The surface we were trying to cover belonged to a bacterial acyl-CoA thioesterase. It consisted of a strand with its backbone open to hydrogen bonding, a positively charged stretch where that strand ran into a loop, and the neighboring C-terminal helix.

Here was the target: MGIVYHANYLKWLEIGRTELLREMGIVYVELEATGYNLPLTEVCCHYLAPARYDDFILVETGIDYLKRASIKFNYTIWDEKKEKALVEGYSIHAFTNNKGKMVRAPKEVVEKIKEYM

And here was the starting binder, a nanobody: QVQLVESGGGSVQAGGSLRLSCAASGRTESIHAIAWFRQAPGKERENVAVIKLSDGSTYYAESVKGRFTISRDNAKNTVYLQMNSLKPEDTAVYYCAAVAVFDSEDDDDLVRIYWGQGTQVTVSS

Predicted structure:
Amino acid sequence: MGIVYHANYLKWLEIGRTELLREMGIVYVELEATGYNLPLTEVCCHYLAPARYDDFILVETGIDYLKRASIKFNYTIWDEKKEKALVEGYSIHAFTNNKGKMVRAPKEVVEKIKEYM
Amino acid sequence: QVQLVESGGGSVQAGGSLRLSCAASGRTESIHAIAWFRQAPGKERENVAVIKLSDGSTYYAESVKGRFTISRDNAKNTVYLQMNSLKPEDTAVYYCAAVAVFDSEDDDDLVRIYWGQGTQVTVSS
């Protein structure tokens, strides 16, 4: 099968935002360990071109905004050579505690994002 | 609440100069940094230069160091990109972007990026 199923794109977005956060010094597992979670509240993918059976793609990830209790990431998925955009999209996440209640983004997270940007 | 308008784009011969302007309006007191990006057809968007408005510090991509200068006019809320010794490789749509930081209890946003619509720069041989 030469065309990638849509659910695989969501996994690639997750990899992208996890790596972006790590570049900022925000390790998702450590954030969870201190009692914060980032559940997805919205995701959108605009399917621009079919992905082939080729396993190599590139995920480009950025931040559109940080709000008091939410964050929005943007994505572009490229072919291996960055010649053709395959998918564009975004995801929005809420900051919550371990009980699922919305909380303000942790101060350390806010400071790291401001520094990176 | 922040709007950015680029101007100064156009066509120029290789070796020539252009000056791009990025005029900011709205909640300009919230702007932390202004950056120029460029995107050539079929290529990813590239950060070209940044100026932090707090201390005036600057960053330049290696491809433009020594040729491009970013500067600001505080009185006019305008940031400039002076582009000298232009090469055909500099042909792209140039975008101004602002990183806004909000600290008021009334603000829902803490950090947000605003983009201009872009201005075309074409450098011919």

Numbering runs sequentially along each chain and follows no antibody scheme. The nanobody's CDR3 lay along target residues Asp64 to Arg68 and reached across to Lys114 and Met117, while its framework Glu44 formed a salt bridge with target Lys82. Every structure and binding outcome here was computed by a predictive model, and none was measured. A script chose the mutations, and each mutant was built on, and compared with, the best design so far, which I'll call the incumbent.

## Mutant 1: L110W

We began with CDR3's Leu110, which shared a backbone hydrogen bond with target Leu66 and nestled among target Leu66, Lys67, Arg68 and Val110. With tryptophan there, predicted binding was weaker. The mutant could not be placed reliably, so I can only infer that the bulky indole was too large for a spot that accommodated leucine.

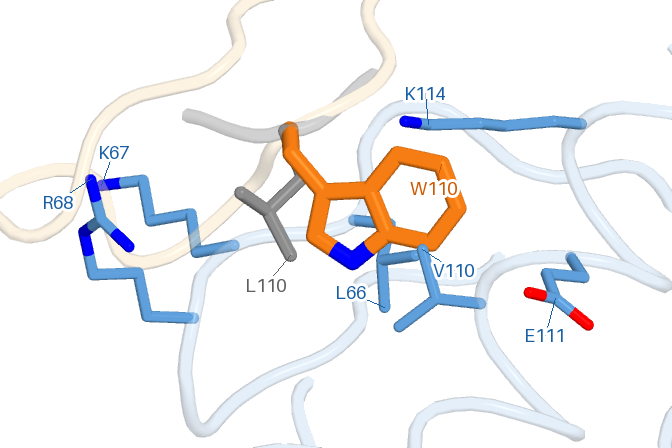
L110W laid onto the earlier pose, with the old side chain gray, the new one orange, and target residues including Leu66, Lys67, Arg68 and Val110 blue. Dashes in these pictures mark polar contacts in a single prediction; the text goes by what most predictions agree on, which may be fewer bonds.

## Mutant 2: D107P

In CDR3, Asp107 used its backbone to hydrogen-bond with target Arg68. Replacing it with proline was computed to be unfavorable, and no dependable pose emerged. Proline restricts the backbone and also removes a negative charge near a basic patch, and either could have mattered.

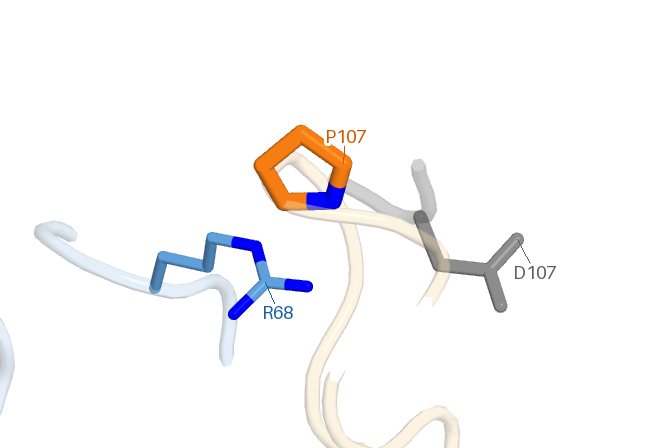
D107P overlaid on the earlier pose, beside target Arg68.

## Mutant 3: D108N and V111Y

Two CDR3 residues changed together. Asp108 had a salt bridge to target Lys67 and a backbone bond to Arg68, while Val111 paired with the backbone of target Leu66 and lay against Leu66, Lys114 and Met117. The mutant was predicted to bind worse, and its placement was uncertain. Lost charge or crowding by tyrosine might have been responsible, but we cannot separate them.

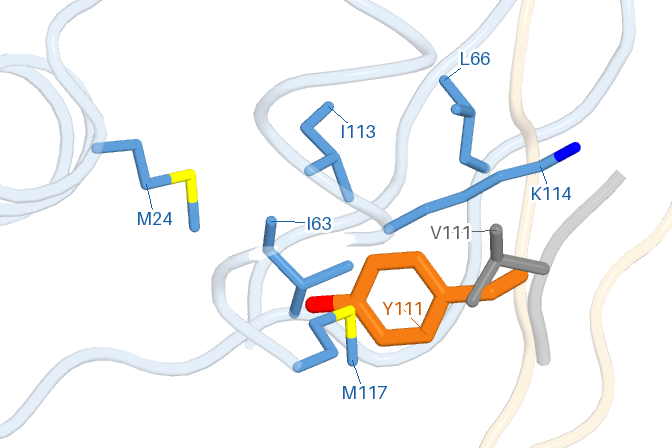
V111Y laid onto the earlier pose, near target Ile63, Leu66, Lys114 and Met117.

## Mutant 4: E105P

Here proline replaced CDR3's Glu105, the salt-bridge partner of target Arg104. Predicted binding was stronger, and this mutant became the incumbent. The salt bridge was gone and Pro105 only grazed target Arg68, so the contacts did not explain the gain. Perhaps proline helped hold the loop in a shape suited to the target.

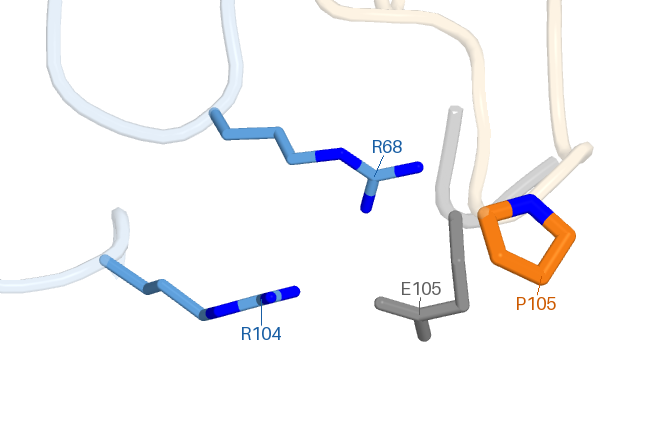
E105P with target Arg68 and Arg104.

## Mutant 5: F102M and D106S

With Pro105 in place, two lightly engaged CDR3 residues were mutated: Phe102, which brushed target Lys114, and Asp106, which brushed target Arg68. The pair was computed to be strongly unfavorable, leaving no trustworthy arrangement of the complex. The phenylalanine may have supported the loop, or the aspartate may have complemented the target's charge, though neither was tested alone.

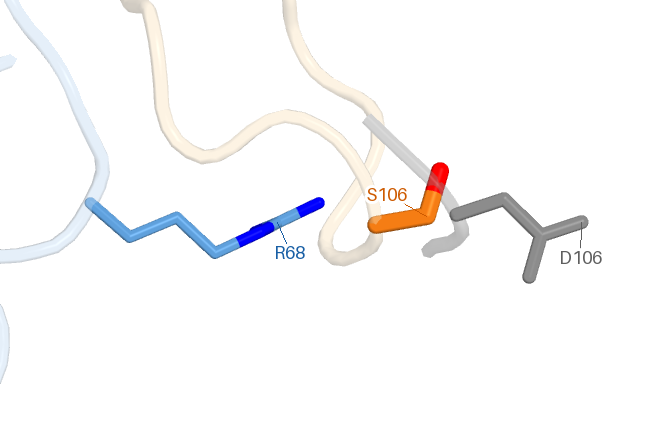
D106S superimposed on the earlier pose, next to target Arg68.

## Mutant 6: D107Y

We returned to binder Asp107, with its backbone bond to target Arg68, and this time it became tyrosine. Predicted binding was far weaker, and no new contacts could be assigned. Tyrosine and proline have very different shapes, but both lack the acid, which suggested that charge mattered here.

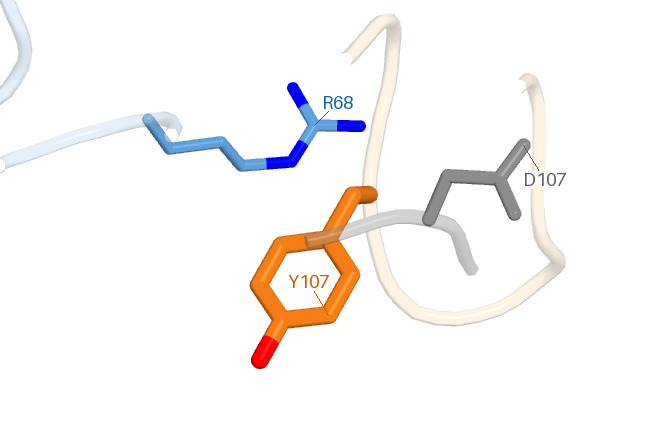
D107Y laid onto the earlier pose, with target Arg68.

## Mutant 7: D109Q and R112F

CDR3's Asp109 made only glancing contact with target Leu66 and Lys67 at this stage. Binder Arg112 rested against target Tyr65, close to the like charge of Lys67. Changed to glutamine and phenylalanine, they gave a nanobody predicted to bind much worse, with no settled position on the target. Any relief of repulsion was apparently outweighed, through one mutation or both.

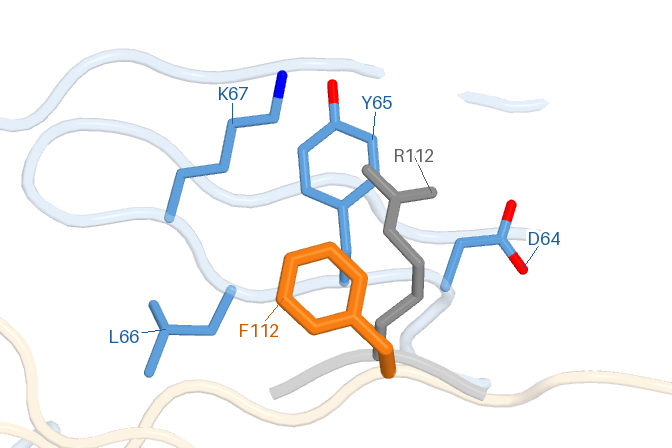
R112F overlaid on the earlier pose, along target Asp64, Tyr65, Leu66 and Lys67.

## Mutant 8: R112H

Next, binder Arg112 changed alone, so that a shorter, mostly neutral histidine replaced the side chain lying on target Tyr65. Predicted binding weakened, and the pose was too uncertain to read. Arginine's long chain and flat guanidinium group can lie well against an aromatic ring, which may have been worth the price of a nearby lysine.

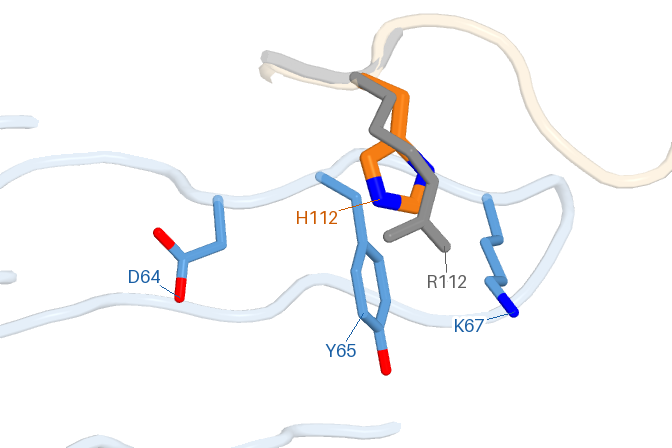
R112H with target Asp64, Tyr65 and Lys67.

## Mutant 9: I113R

One step along CDR3, Ile113 shared a backbone hydrogen bond with target Asp64 and leaned on target Met117. Arginine here was computed to be favorable, and it joined Pro105 in the incumbent. It kept the backbone bond and gave up the Met117 contact. No salt bridge appeared, so the reason was unclear, although a polar side chain may have been more comfortable beside Asp64.

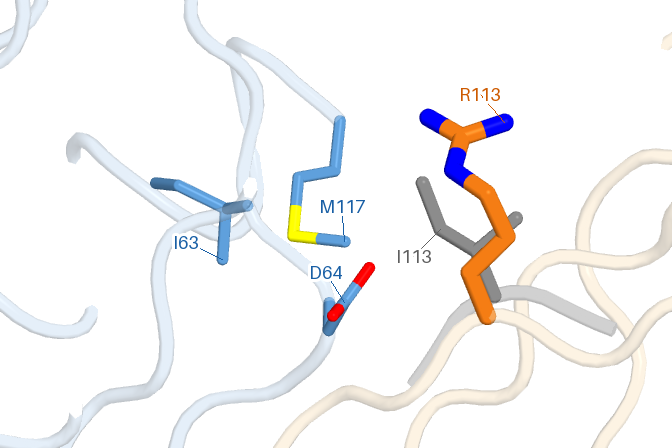
I113R with target Ile63, Asp64 and Met117.

## Mutant 10: S30V and A33K

These mutations fell in CDR1, where neither Ser30 nor Ala33 had a lasting contact with the target. The mutant was predicted to bind better, and both mutations were carried forward.

Val30 remained unengaged, but Lys33 hydrogen-bonded to the backbone of target Met117. Elsewhere, binder Glu44 lost a contact with target Trp78. Met117 ended the target chain, a plausible place for a lysine to find an oxygen partner. That is a tempting explanation, but we cannot exclude a contribution from Val30.

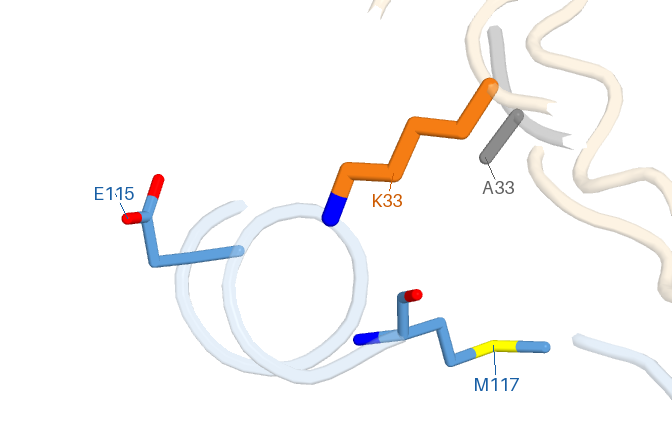
A33K with target Glu115 and Met117.

## Mutant 11: D103A and V111G

Back in CDR3, Asp103 no longer held its original salt bridge to target Lys114. Val111 still paired with the backbone of target Leu66 and touched Lys114 and Met117. Trimming them to alanine and glycine made predicted binding much weaker, with no reliable pose. Glycine would remove a nonpolar contact and loosen the paired backbone, though losing the acid may also have counted.

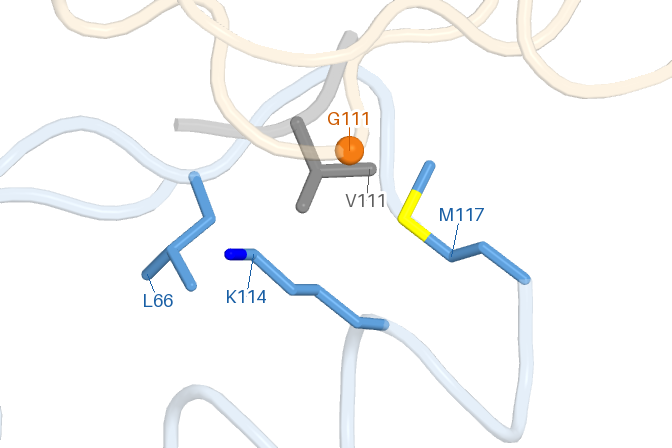
V111G laid onto the earlier pose, among target Leu66, Lys114 and Met117.

## Mutant 12: R113N

Binder Arg113, attached to target Asp64 through its backbone, now became asparagine. Predicted binding was essentially unchanged, and the incumbent kept arginine. Asn113 preserved that bond and added one to the backbone of target Ile63. Since a neutral amide did about as well, positive charge was probably not essential at this position.

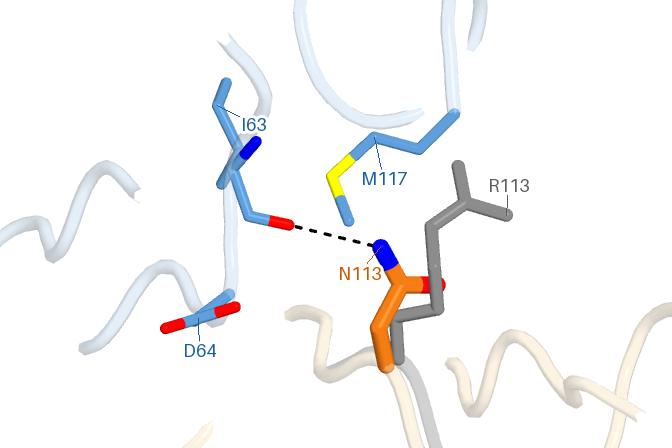
R113N with target Ile63, Asp64 and Met117.

## Mutant 13: V99W

Near the start of CDR3, Val99 sat against target Met117. Enlarging it to tryptophan was computed to be highly unfavorable.

Trp99 still touched Met117, but contacts shifted along the loop. Binder Phe102 gained a backbone hydrogen bond, and Asp103 a salt bridge, to target Lys114. Binder Asp108 and Asp109 stopped packing against target Lys67, although Asp108 formed a salt bridge with it. The large ring may have displaced the loop, at a cost the added polar contacts did not repay.

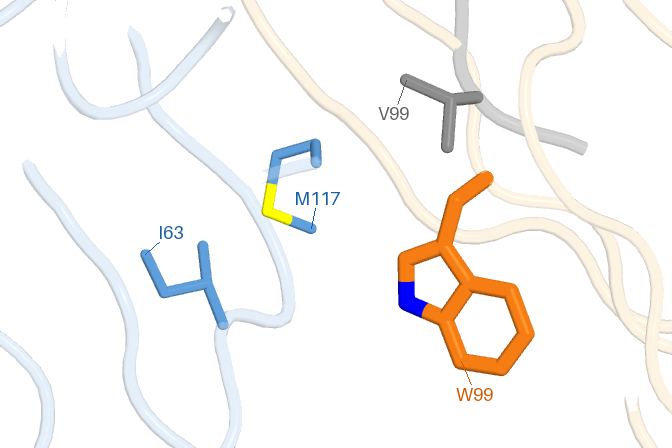
V99W with target Ile63 and Met117.

## Mutant 14: D107E

Binder Asp107, still bonded through its backbone to target Arg68, was lengthened to glutamate. This mutant was predicted to bind about as well as the incumbent and was not adopted. The backbone bond survived, and binder Asp103 regained its salt bridge with target Lys114. Set beside proline and tyrosine, the result suggested that an acid suited this position, whichever its length.

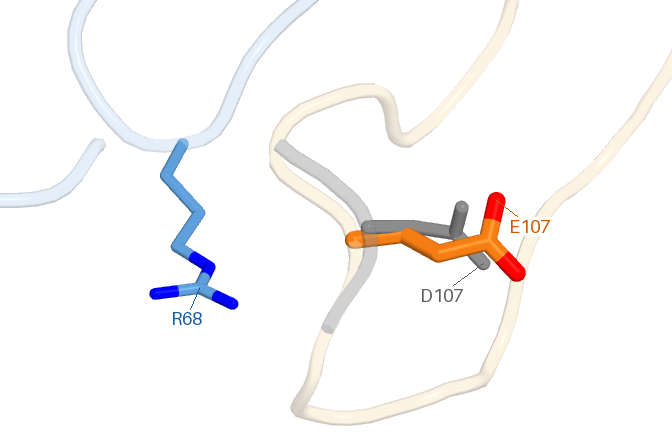
D107E beside target Arg68.

## Mutant 15: L110D

Aspartate then replaced binder Leu110, amid target Leu66, Lys67, Arg68 and Val110. Predicted binding came out weaker. Asp110 kept the backbone bond and still touched target Leu66 and Val110, but no longer lay against Lys67 or Arg68. Target Lys67 also gained a salt bridge with binder Asp108 and lost its contact with Asp109.

Lysine and arginine have long nonpolar stems, which leucine probably covered better than a short acid could. Together with the tryptophan result, this pointed to a site for a medium-sized hydrophobic group.

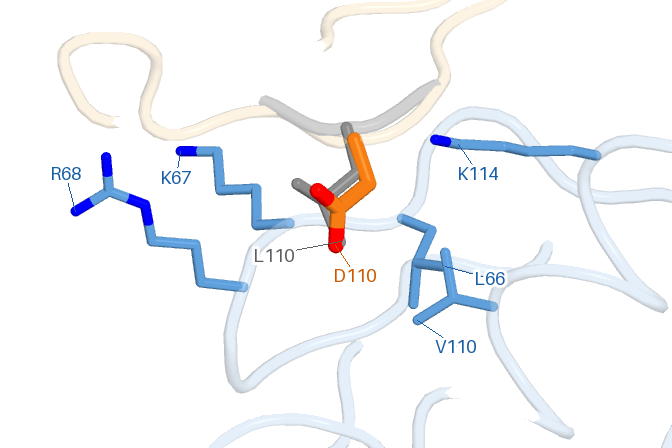
L110D among target Leu66, Lys67, Arg68, Val110 and Lys114.

## Mutant 16: R112W

Binder Arg112, lying on target Tyr65 near Lys67, was exchanged for tryptophan. The mutant was predicted to bind far worse and could not be positioned with any certainty. Every mutant with a ring at this position had lost ground, so arginine's reach, flexibility or charge seemed more useful than an aromatic partner for Tyr65.

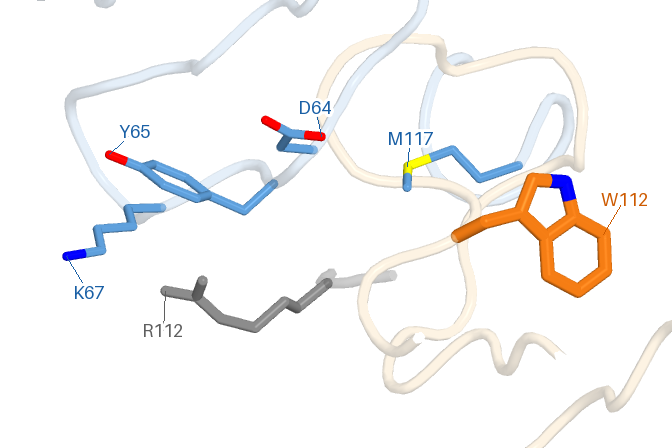
R112W overlaid on the earlier pose, with target Asp64, Tyr65, Lys67 and Met117.

## What this target wanted from a binder

The best design was mutant 10, carrying S30V, A33K, E105P and I113R. It was predicted to bind far better than the starting nanobody, with moderate confidence in the modelled interface.

Its sequence was: QVQLVESGGGSVQAGGSLRLSCAASGRTEVIHKIAWFRQAPGKERENVAVIKLSDGSTYYAESVKGRFTISRDNAKNTVYLQMNSLKPEDTAVYYCAAVAVFDSPDDDDLVRRYWGQGTQVTVSS

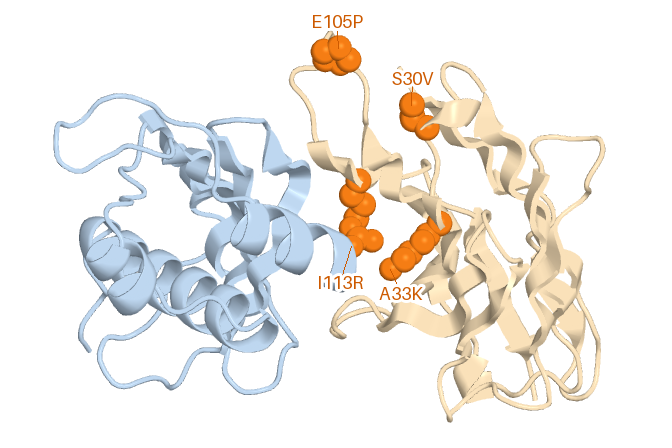
The whole final complex, with the target pale blue, the binder pale orange, and side chains that differ from the start as orange spheres.

The predictions favored a CDR3 whose backbone paired with the target's, through binder position 108 to Arg68, positions 110 and 111 to Leu66, and position 113 to Asp64. Around that pairing they favored modest hydrophobic side chains: leucine at 110, and valines at 99 and 111 against target Met117. They also preferred an acid at 107 near the basic patch, arginine at 112 on target Tyr65, a polar arginine or asparagine at 113, and proline at 105.

The support for binder Val111, for the aspartates at 106, 108 and 109, and for Lys33 with Val30 came only from paired mutations, so it was less specific. Framework Glu44 kept its salt bridge to target Lys82 but was never varied.

What the predictions disfavored was tryptophan at 99 or 110, an acid at 110, rings at 112, and proline or tyrosine at 107. Extra salt bridges did not guarantee stronger predicted binding, and a loop that fitted snugly along the strand appeared to matter more.